A single lysine, ringed by loops from both antibody chains, marks the site on our target, the UPF0122 protein FN1394 from Fusobacterium nucleatum subsp. nucleatum. The binder is an antibody Fv. Every structure and outcome here is computed, not measured.

Target: MILDEFVEIANLLEIYSSLLSEKQKEYLEDHFENDLSLSEIAKNNNVSRQAIYDNIKRGVALLYDYEDKLKFYQMKKNIRKELVDLKEDFTKENLEKIIENLL

Starting design: VH: EVQLVQSGAEVKKPGASVKVSCKASGYTFTGYFMHWVRQAPGQGLEWIGGITGYSGSAYYRRKFQGRVTMTADTSTSTVYMELSSLRSEDTAVYYCAREALFEEAGVSVVAYWGQGTLVTVSS VL: DVQVTQSPSSLSASVGDRVTITCRSSQSLESFDYINDLSWYLHKPGKAPQLLIYDASNRASGVPDRFSGSGSGTDFTLTISSLQPEDFATYYCLQDPLIILTFGQGTKVEIK

Backbone model:
């Protein structure tokens, strides 16, 4: 079972992973994208489960902070919605409105 | 000994902002997660958000997004919460709290609490 | 968002009674090693909340044996085996799987 916030975290990770340290990116991807448990990640990296848990918490806090400041995920969602709406009423006028909103 | 000491009570008018401080001692400030929780009169405990002393990264309950800002000052071991556009329903006691690591269980749990700061919003 | 529902909202009891409070989460904590990351707090007016139980069933340091926690997944229980005068307070469960905290609405335990 996946918590709703885990889905959100995975989306933020896709956008912001390059801003994380290499190790932190690795742990977050293992957990949120590859479904490894904290214990499995710890074993694979020869560190304690607690060290993985702490690192993942810190990384998730960074992802939320990045999104609060940059809003790239929200912007991506808004653009996607506008494009989906364009598919339902495809005109040059509607396309031009979307282009104007991005300026 | 871990101690969290908060700033004093505040009285504010609707539309104003309030900034509450929480000074930490007895531990390495940068290693732990801090939270803000409030209780309005006759209501339960409500989580507002958290901040890590590690990076100063803050994360907020969606309800408060856009109205709350949390910051950390590592030089004074102090965390701040600022709540803007105050309304009467923001009248509450505001607590800061710190997580503690319980190694046997391998989890962090909110364990240490400040004394609370009463914020009253009235016209 | 995760929702956490406590039951009952309030109860009246006498010293010596067994009291049971339940907490139900809208989502299970059992995935990804977050099993039973649920804690219980006691809160009295004018005082800071006090941790009683962590990880569903572990008593915090200094908490009397009459307090016990149980449960897993979505359903959790706090039991006070023999209520004492100092136990009249409001009790909260807290779900804390990672960084988002969700409190139950609270259970007020009053003297009969």
């Amino acid at each position: 079972m996946i918590l709703d916030e885990f889905v959100e975290i995975a989306n933020l990770l896709e956008i912001y992973s390059s801003l994380l340290s290499e190790k932190q990116k690795e742990y977050l991807e293992d957990h949120f994208e590859n479904d490894l448990s904290l214990s499995e990640i710890a074993k694979n990296n020869n560190v304690s489960r607690q060290a993985i848990y702490d690192n993942i918490k810190r990384g998730v806090a960074l992802l939320y902070d990045y999104e609060d400041k940059l809003k790239f995920y929200q912007m991506k969602k808004n653009i996607r919605k506008e494009l989906v709406d364009l598919k339902e009423d495809f005109t040059k006028e509607n396309l031009e409105k979307i282009i104007e909103n991005l300026l | 000994e871990v101690q969290l000491v908060q700033s004093g009570a505040e009285v504010k008018k609707p539309g104003a902002s309030v900034k509450v401080s929480c000074k930490a001692s007895g531990y390495t400030f940068t290693g732990y997660f801090m939270h803000w929780v409030r209780q309005a009169p006759g209501q339960g405990l409500e989580w507002i958000g958290g901040i890590t002393g590690y990076s100063g990264s803050a994360y907020y309950r969606r309800k408060f997004q856009g109205r709350v800002t949390m910051t950390a000052d590592t030089s004074t071991s102090t965390v701040y919460m600022e709540l803007s556009s105050l309304r009467s329903e923001d009248t509450a006691v505001y607590y800061c709290a710190r997580e503690a690591l319980f190694e046997e269980a391998g989890v962090s749990v909110v364990a240490y609490w400040g004394q609370g700061t009463l914020v009253t919003v009235s016209s | 968002d995760v929702q956490v529902t406590q039951s009952p909202s309030s109860l009246s009891a006498s010293v010596g009674d067994r009291v049971t409070i339940t907490c139900r989460s809208s989502q299970s904590l059992e995935s990804f090693d977050y099993i039973n990351d649920l804690s219980w707090y006691l809160h009295k007016p004018g005082k800071a909340p006090q941790l009683l139980i962590y990880d569903a069933s572990n008593r915090a340091s200094g908490v009397p044996d009459r307090f016990s926690g149980s449960g897993s997944g979505t359903d959790f229980t706090l039991t006070i085996s023999s209520l004492q005068p100092e136990d009249f307070a409001t009790y909260y469960c807290l779900q804390d799987p990672l960084i988002i905290l969700t409190f139950g609405q609270g259970t007020k335990v009053e003297i009969k």

Binder residues carry HC or LC for heavy or light chain, and unprefixed residues belong to the target. Numbering is sequential along each chain. That lysine, Lys57, starts out paired with HC Glu99 and flanked by HC Phe33, LC Leu98 and LC Ile99. Each trial is compared with the parent sequence, the best design so far.

Q: HC Thr52 grazes Ala61, and HC Val107 brushes Arg49, Gln50 and Tyr53. What do HC T52K and HC V107W do?

A: They are predicted to impair binding severely and are dropped. No reliable pose emerges, so contacts cannot explain why, though a lysine near Arg58 may be repelled.

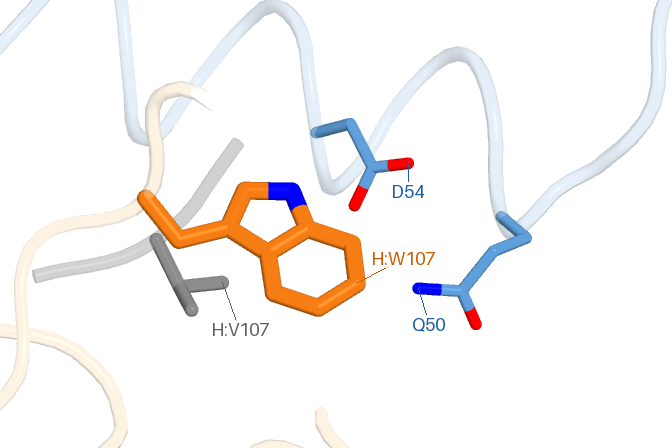
HC V107W near Gln50 and Asp54, with the old binder overlaid on the new pose, the old side chain gray, the new orange and target residues blue. These views use one predicted model apiece and draw its polar contacts as dashes; the text counts only contacts that most of the models share.

Q: LC Phe32 rests against Phe6 and His31, while LC Asp33 touches Leu38, hydrogen-bonds to Ser39 and pairs with Arg49. How do LC F32A and LC D33E fare?

A: This variant is expected to be a weaker binder, so the parent sequence stays. Its placement is uncertain, leaving lost aromatic packing as only a guess at the cause.

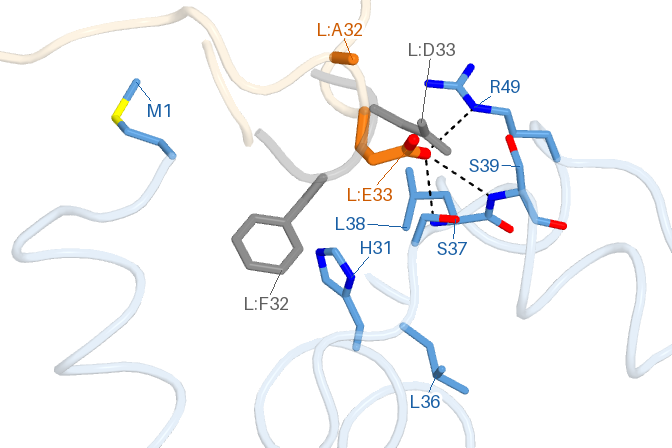
LC D33E and LC F32A beside His31, Leu38, Ser39 and Arg49.

Q: HC Thr52 only skims Ala61, and LC Leu101 has no lasting contact. What about HC T52D with LC L101Y?

A: The design is predicted to bind far more tightly and becomes the parent sequence. HC Asp52 in CDR-H2 forms a salt bridge with Arg58, and LC Tyr101 in CDR-L3 hydrogen-bonds to Lys57. Giving these neighboring positive charges polar partners probably helps, though the credit cannot be divided.

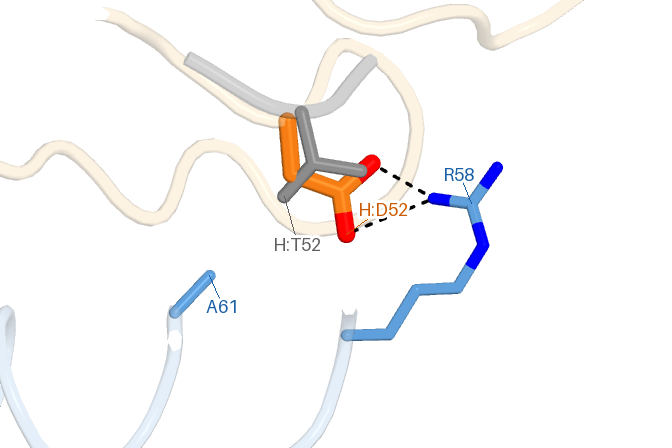
HC T52D with Arg58 and Ala61.

Q: HC Ser57 lies against Ala61, Leu62 and Asp65, and HC Leu101 against Gln50. What follows from HC S57A and HC L101Y?

A: Binding is predicted to improve, and both changes carry forward. HC Ala57 keeps the same neighbors, while the HC Ala58 backbone gains a hydrogen bond to Asp65. In CDR-H3, HC Tyr101 touches Gln50 and Tyr53 and hydrogen-bonds to Arg49. A ring tipped with a hydroxyl may suit this partly aromatic, partly polar patch.

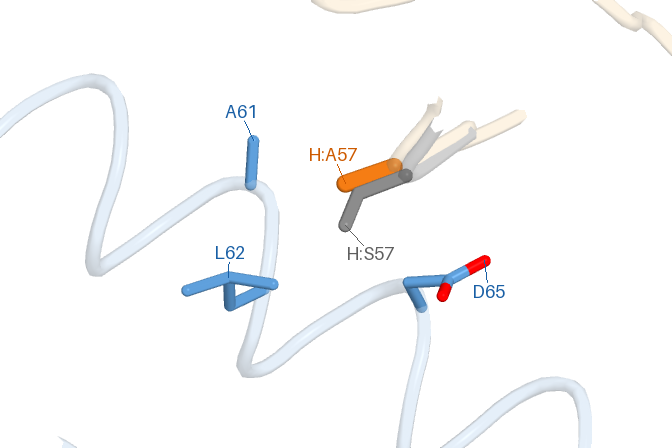
HC S57A beside Ala61, Leu62 and Asp65.

Q: The HC Thr30 backbone bonds to Arg58, HC Phe33 covers Lys57, Arg58 and Ala61, and LC Tyr101 bonds to Lys57. What happens with HC T30A, HC F33K and LC Y101E?

A: By the model, this variant is much less likely to bind, and it is set aside. HC Ala30 and LC Glu101 make no stable contact, the pose shifts, and the Arg58 salt bridge disappears. HC Lys33 sits near Lys57, suggesting charge repulsion.

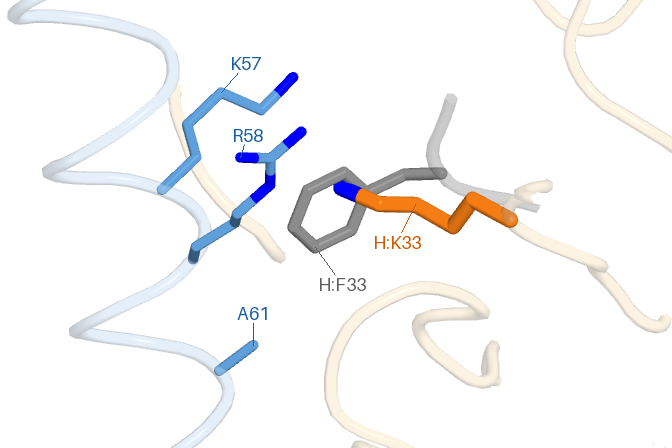
HC F33K with Lys57, Arg58 and Ala61.

Q: HC Asp52 pairs with Arg58, HC Ser108 has a backbone hydrogen bond to Tyr53, and LC Pro97 touches Leu3. How do HC D52L, HC S108T and LC P97F compare?

A: The trio is predicted to be very damaging and is not kept. HC Leu52 still touches Arg58 but cannot pair with its charge, and HC Thr108 merely brushes Gln50 and Asp54. The lost polar bonds plausibly outweigh LC Phe97 reaching Phe6.

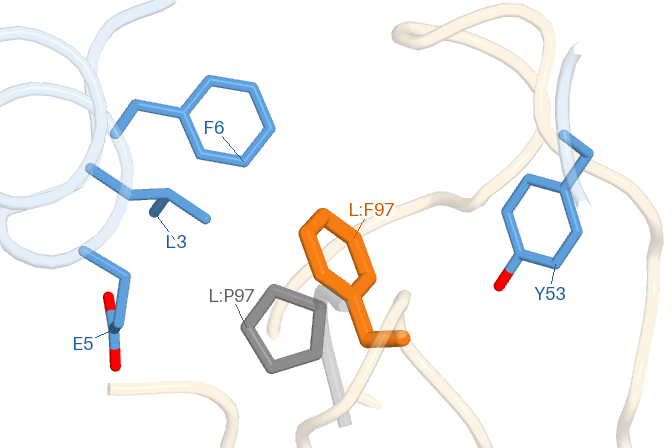
LC P97F among Leu3, Glu5, Phe6 and Tyr53.

Q: LC Asp33 contacts Ser37, Leu38 and Arg49, LC Ile35 meets Phe6, and LC Ile100 meets Glu5 and Tyr64. What do LC D33L, LC I35V and LC I100L bring?

A: Predicted binding is about the same, so the parent sequence stands. LC Leu33 leans on His31 and Leu38, LC Val35 loses contact, and LC Leu100 keeps the same partners. New packing may offset the lost Arg49 salt bridge.

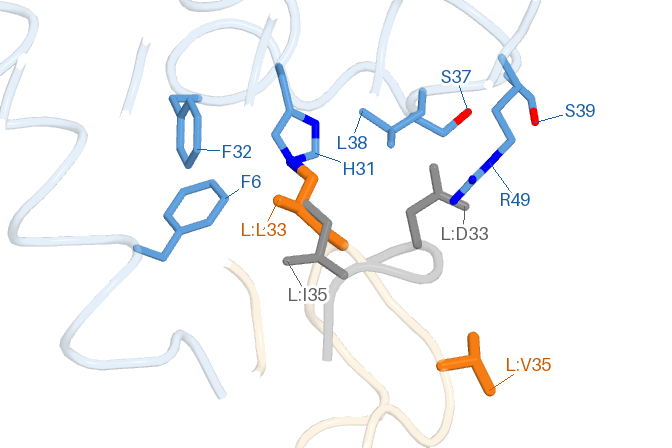
LC D33L and LC I35V near Phe6, His31, Leu38 and Arg49.

Q: LC Phe32 and LC Ile35 both touch Phe6, while LC Asp96 has no regular target partner. What comes of LC F32Y, LC I35G and LC D96E?

A: The result is expected to be a stronger binder and is the new parent sequence. LC Tyr32 rests on Ser37, while LC Gly35 and LC Glu96 have no persistent contact. The LC Asp33 backbone regains a bond to Arg49, so CDR-L1 may settle differently, but the contacts offer no clear explanation.

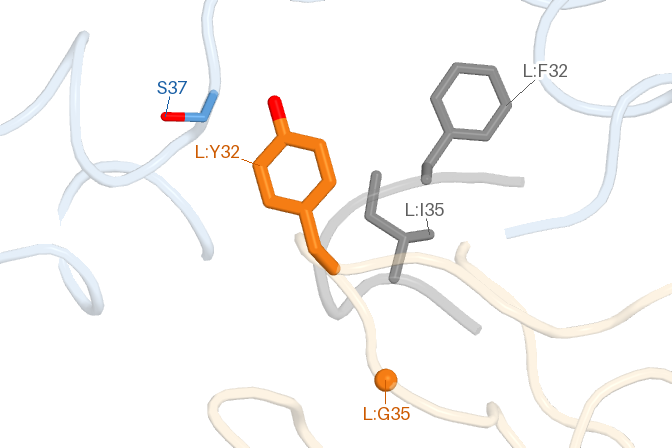
LC F32Y and LC I35G near Ser37, with the old binder overlaid on the new pose.

Q: HC Tyr54 lies on Arg58, and the backbones of HC Ala58 and HC Ser108 bond to Asp65 and Tyr53, respectively. What about HC Y54I, HC A58K and HC S108L?

A: The variant is predicted to bind more weakly and is dropped. HC Ile54 still meets Arg58 and HC Leu108 touches Tyr53 and Lys57, but both backbone bonds vanish. HC Lys58 also approaches Lys69, which may add repulsion.

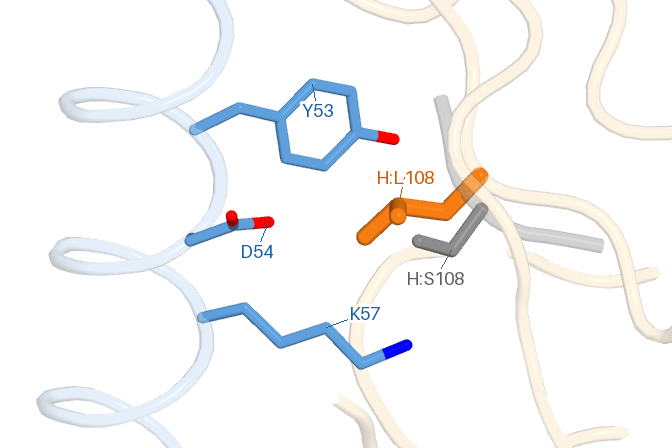
HC S108L with Tyr53, Asp54 and Lys57.

Q: HC Tyr54 touches Arg58, while HC Ala58 and HC Gly106 make backbone bonds to Asp65 and Arg49, respectively. How do HC Y54E, HC A58G and HC G106S fare?

A: These changes are predicted to impair binding, and none is kept. Both backbone bonds survive and HC Glu54 even pairs with Arg58, so the local contacts do not explain it. Losses elsewhere, including the bond from HC Tyr101 to Arg49, may matter.

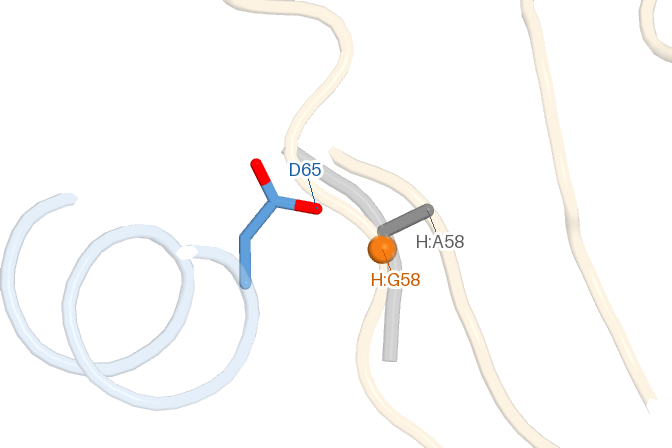
HC A58G beside Asp65.

Q: HC Phe33 spans Lys57, Arg58 and Ala61, HC Tyr54 meets Arg58, and LC Leu98 nestles among Met1, Tyr53, Lys57 and Val60. What do HC F33E, HC Y54P and LC L98Q do?

A: A weaker binder is expected, leaving the parent sequence in place. HC Glu33 pairs with Lys57, but HC Pro54 hardly reaches Arg58, and LC Gln98 lies against Glu5, Phe6 and Ile9 instead. The added salt bridge probably cannot replace the lost packing.

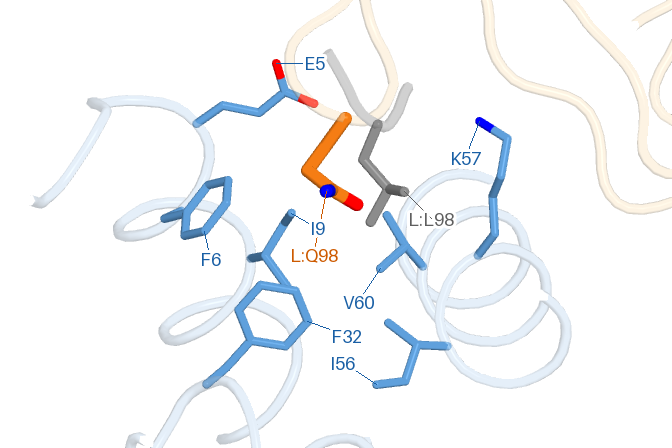
LC L98Q among Glu5, Phe6, Ile9, Lys57 and Val60.

Q: HC Ala58 bonds to Asp65, HC Ser108 to Tyr53, and LC Asp33 contacts His31, Ser37, Leu38 and Arg49. What follows from HC A58S, HC S108Y and LC D33S?

A: They are predicted to be tolerated, with no clear gain, so the parent sequence remains. HC Ser58 adds a side-chain bond to Asp65, and HC Tyr108 lies on Tyr53 and Lys57 while bonding to Asp54. LC Ser33 keeps only the backbone bond to Arg49, so gains and losses may cancel.

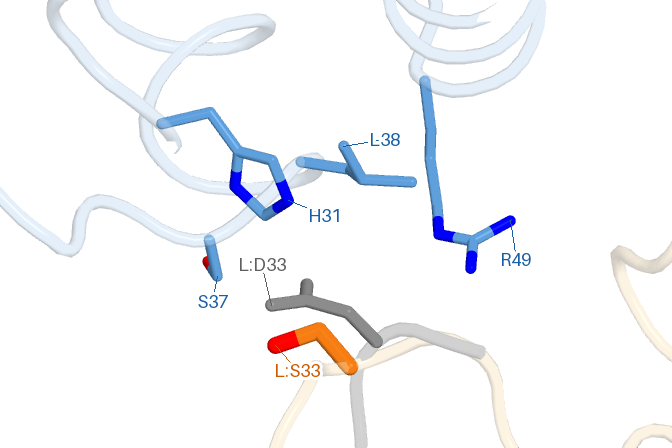
LC D33S with His31, Ser37, Leu38 and Arg49.

Q: HC Phe33 covers Lys57, Arg58 and Ala61, HC Gly106 bonds to Arg49, and LC Tyr101 to Lys57. What happens with HC F33Y, HC G106E and LC Y101Q?

A: The model makes this variant less likely to bind, and it is not adopted. HC Tyr33 bonds to the backbone of Lys57 and Arg58, and HC Glu106 pairs with Arg49, but LC Gln101 loses contact. Reduced ring packing and that missing Lys57 bond may outweigh the additions.

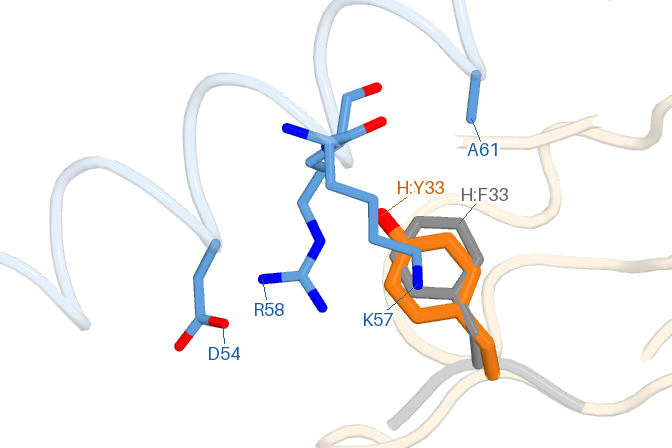
HC F33Y near Asp54, Lys57, Arg58 and Ala61.

Q: HC Asp52 pairs with Arg58, and LC Pro97 touches Glu5. How does a trial of HC D52R and LC P97Y turn out?

A: It is predicted to bind far more weakly, so the parent sequence holds. LC Tyr97 touches Leu3 and bonds to Glu5, but HC Arg52 sits close to Arg58. Repulsion plausibly drives the accompanying shift in pose, in which HC Phe33 leaves Lys57 and Arg58.

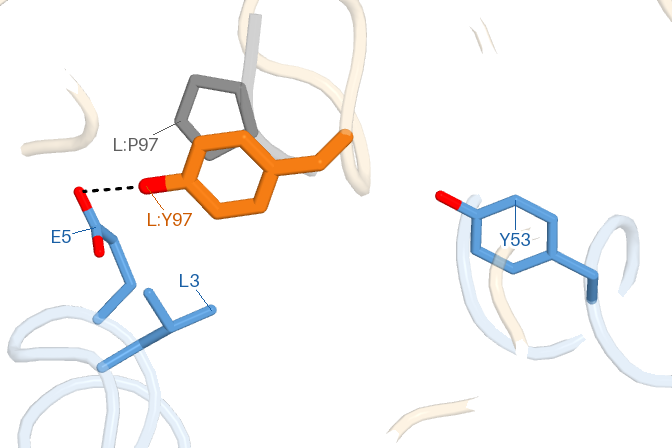
LC P97Y with Leu3, Glu5 and Tyr53.

The best design of the series combines HC T52D, HC S57A and HC L101Y with LC F32Y, LC I35G, LC D96E and LC L101Y. It is predicted to bind far more tightly than the start, with a confidently modelled interface.

Final design: VH: EVQLVQSGAEVKKPGASVKVSCKASGYTFTGYFMHWVRQAPGQGLEWIGGIDGYSGAAYYRRKFQGRVTMTADTSTSTVYMELSSLRSEDTAVYYCAREAYFEEAGVSVVAYWGQGTLVTVSS VL: DVQVTQSPSSLSASVGDRVTITCRSSQSLESYDYGNDLSWYLHKPGKAPQLLIYDASNRASGVPDRFSGSGSGTDFTLTISSLQPEDFATYYCLQEPLIIYTFGQGTKVEIK

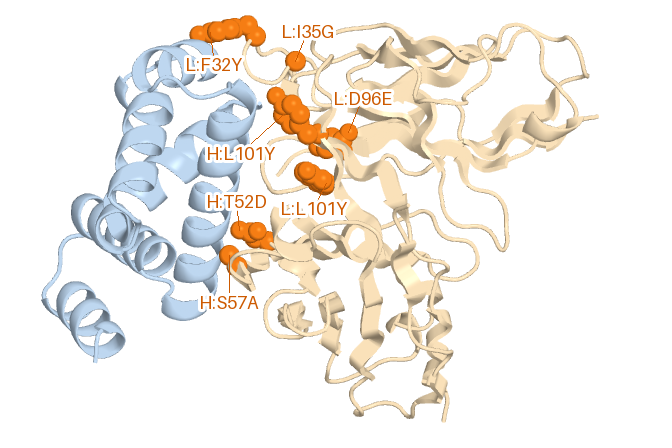
The final complex, with the target pale blue, the binder pale orange and side chains that differ from the start as orange spheres.

What does this target want? Changes always come in groups here, so each preference is an inference. Above all, the predictions favor surrounding Lys57 and Arg58 with acids at HC 52 and HC 99, a hydrogen-bonding tyrosine at LC 101, and packing from HC Phe33, HC Tyr54 and LC Leu98. They also favor tyrosine at HC 101 against Arg49, Gln50 and Tyr53, and small residues at HC 57 and HC 58 beside Asp65. LC 33 looks more forgiving, accepting leucine or serine in the combinations tried.

The predictions argue against positive charges at HC 33, HC 52 and HC 58, near the target's own, and against trading aromatic packing for extra salt bridges. Bulky rings at LC 97 remain unresolved, since they appear only alongside the loss of HC Asp52.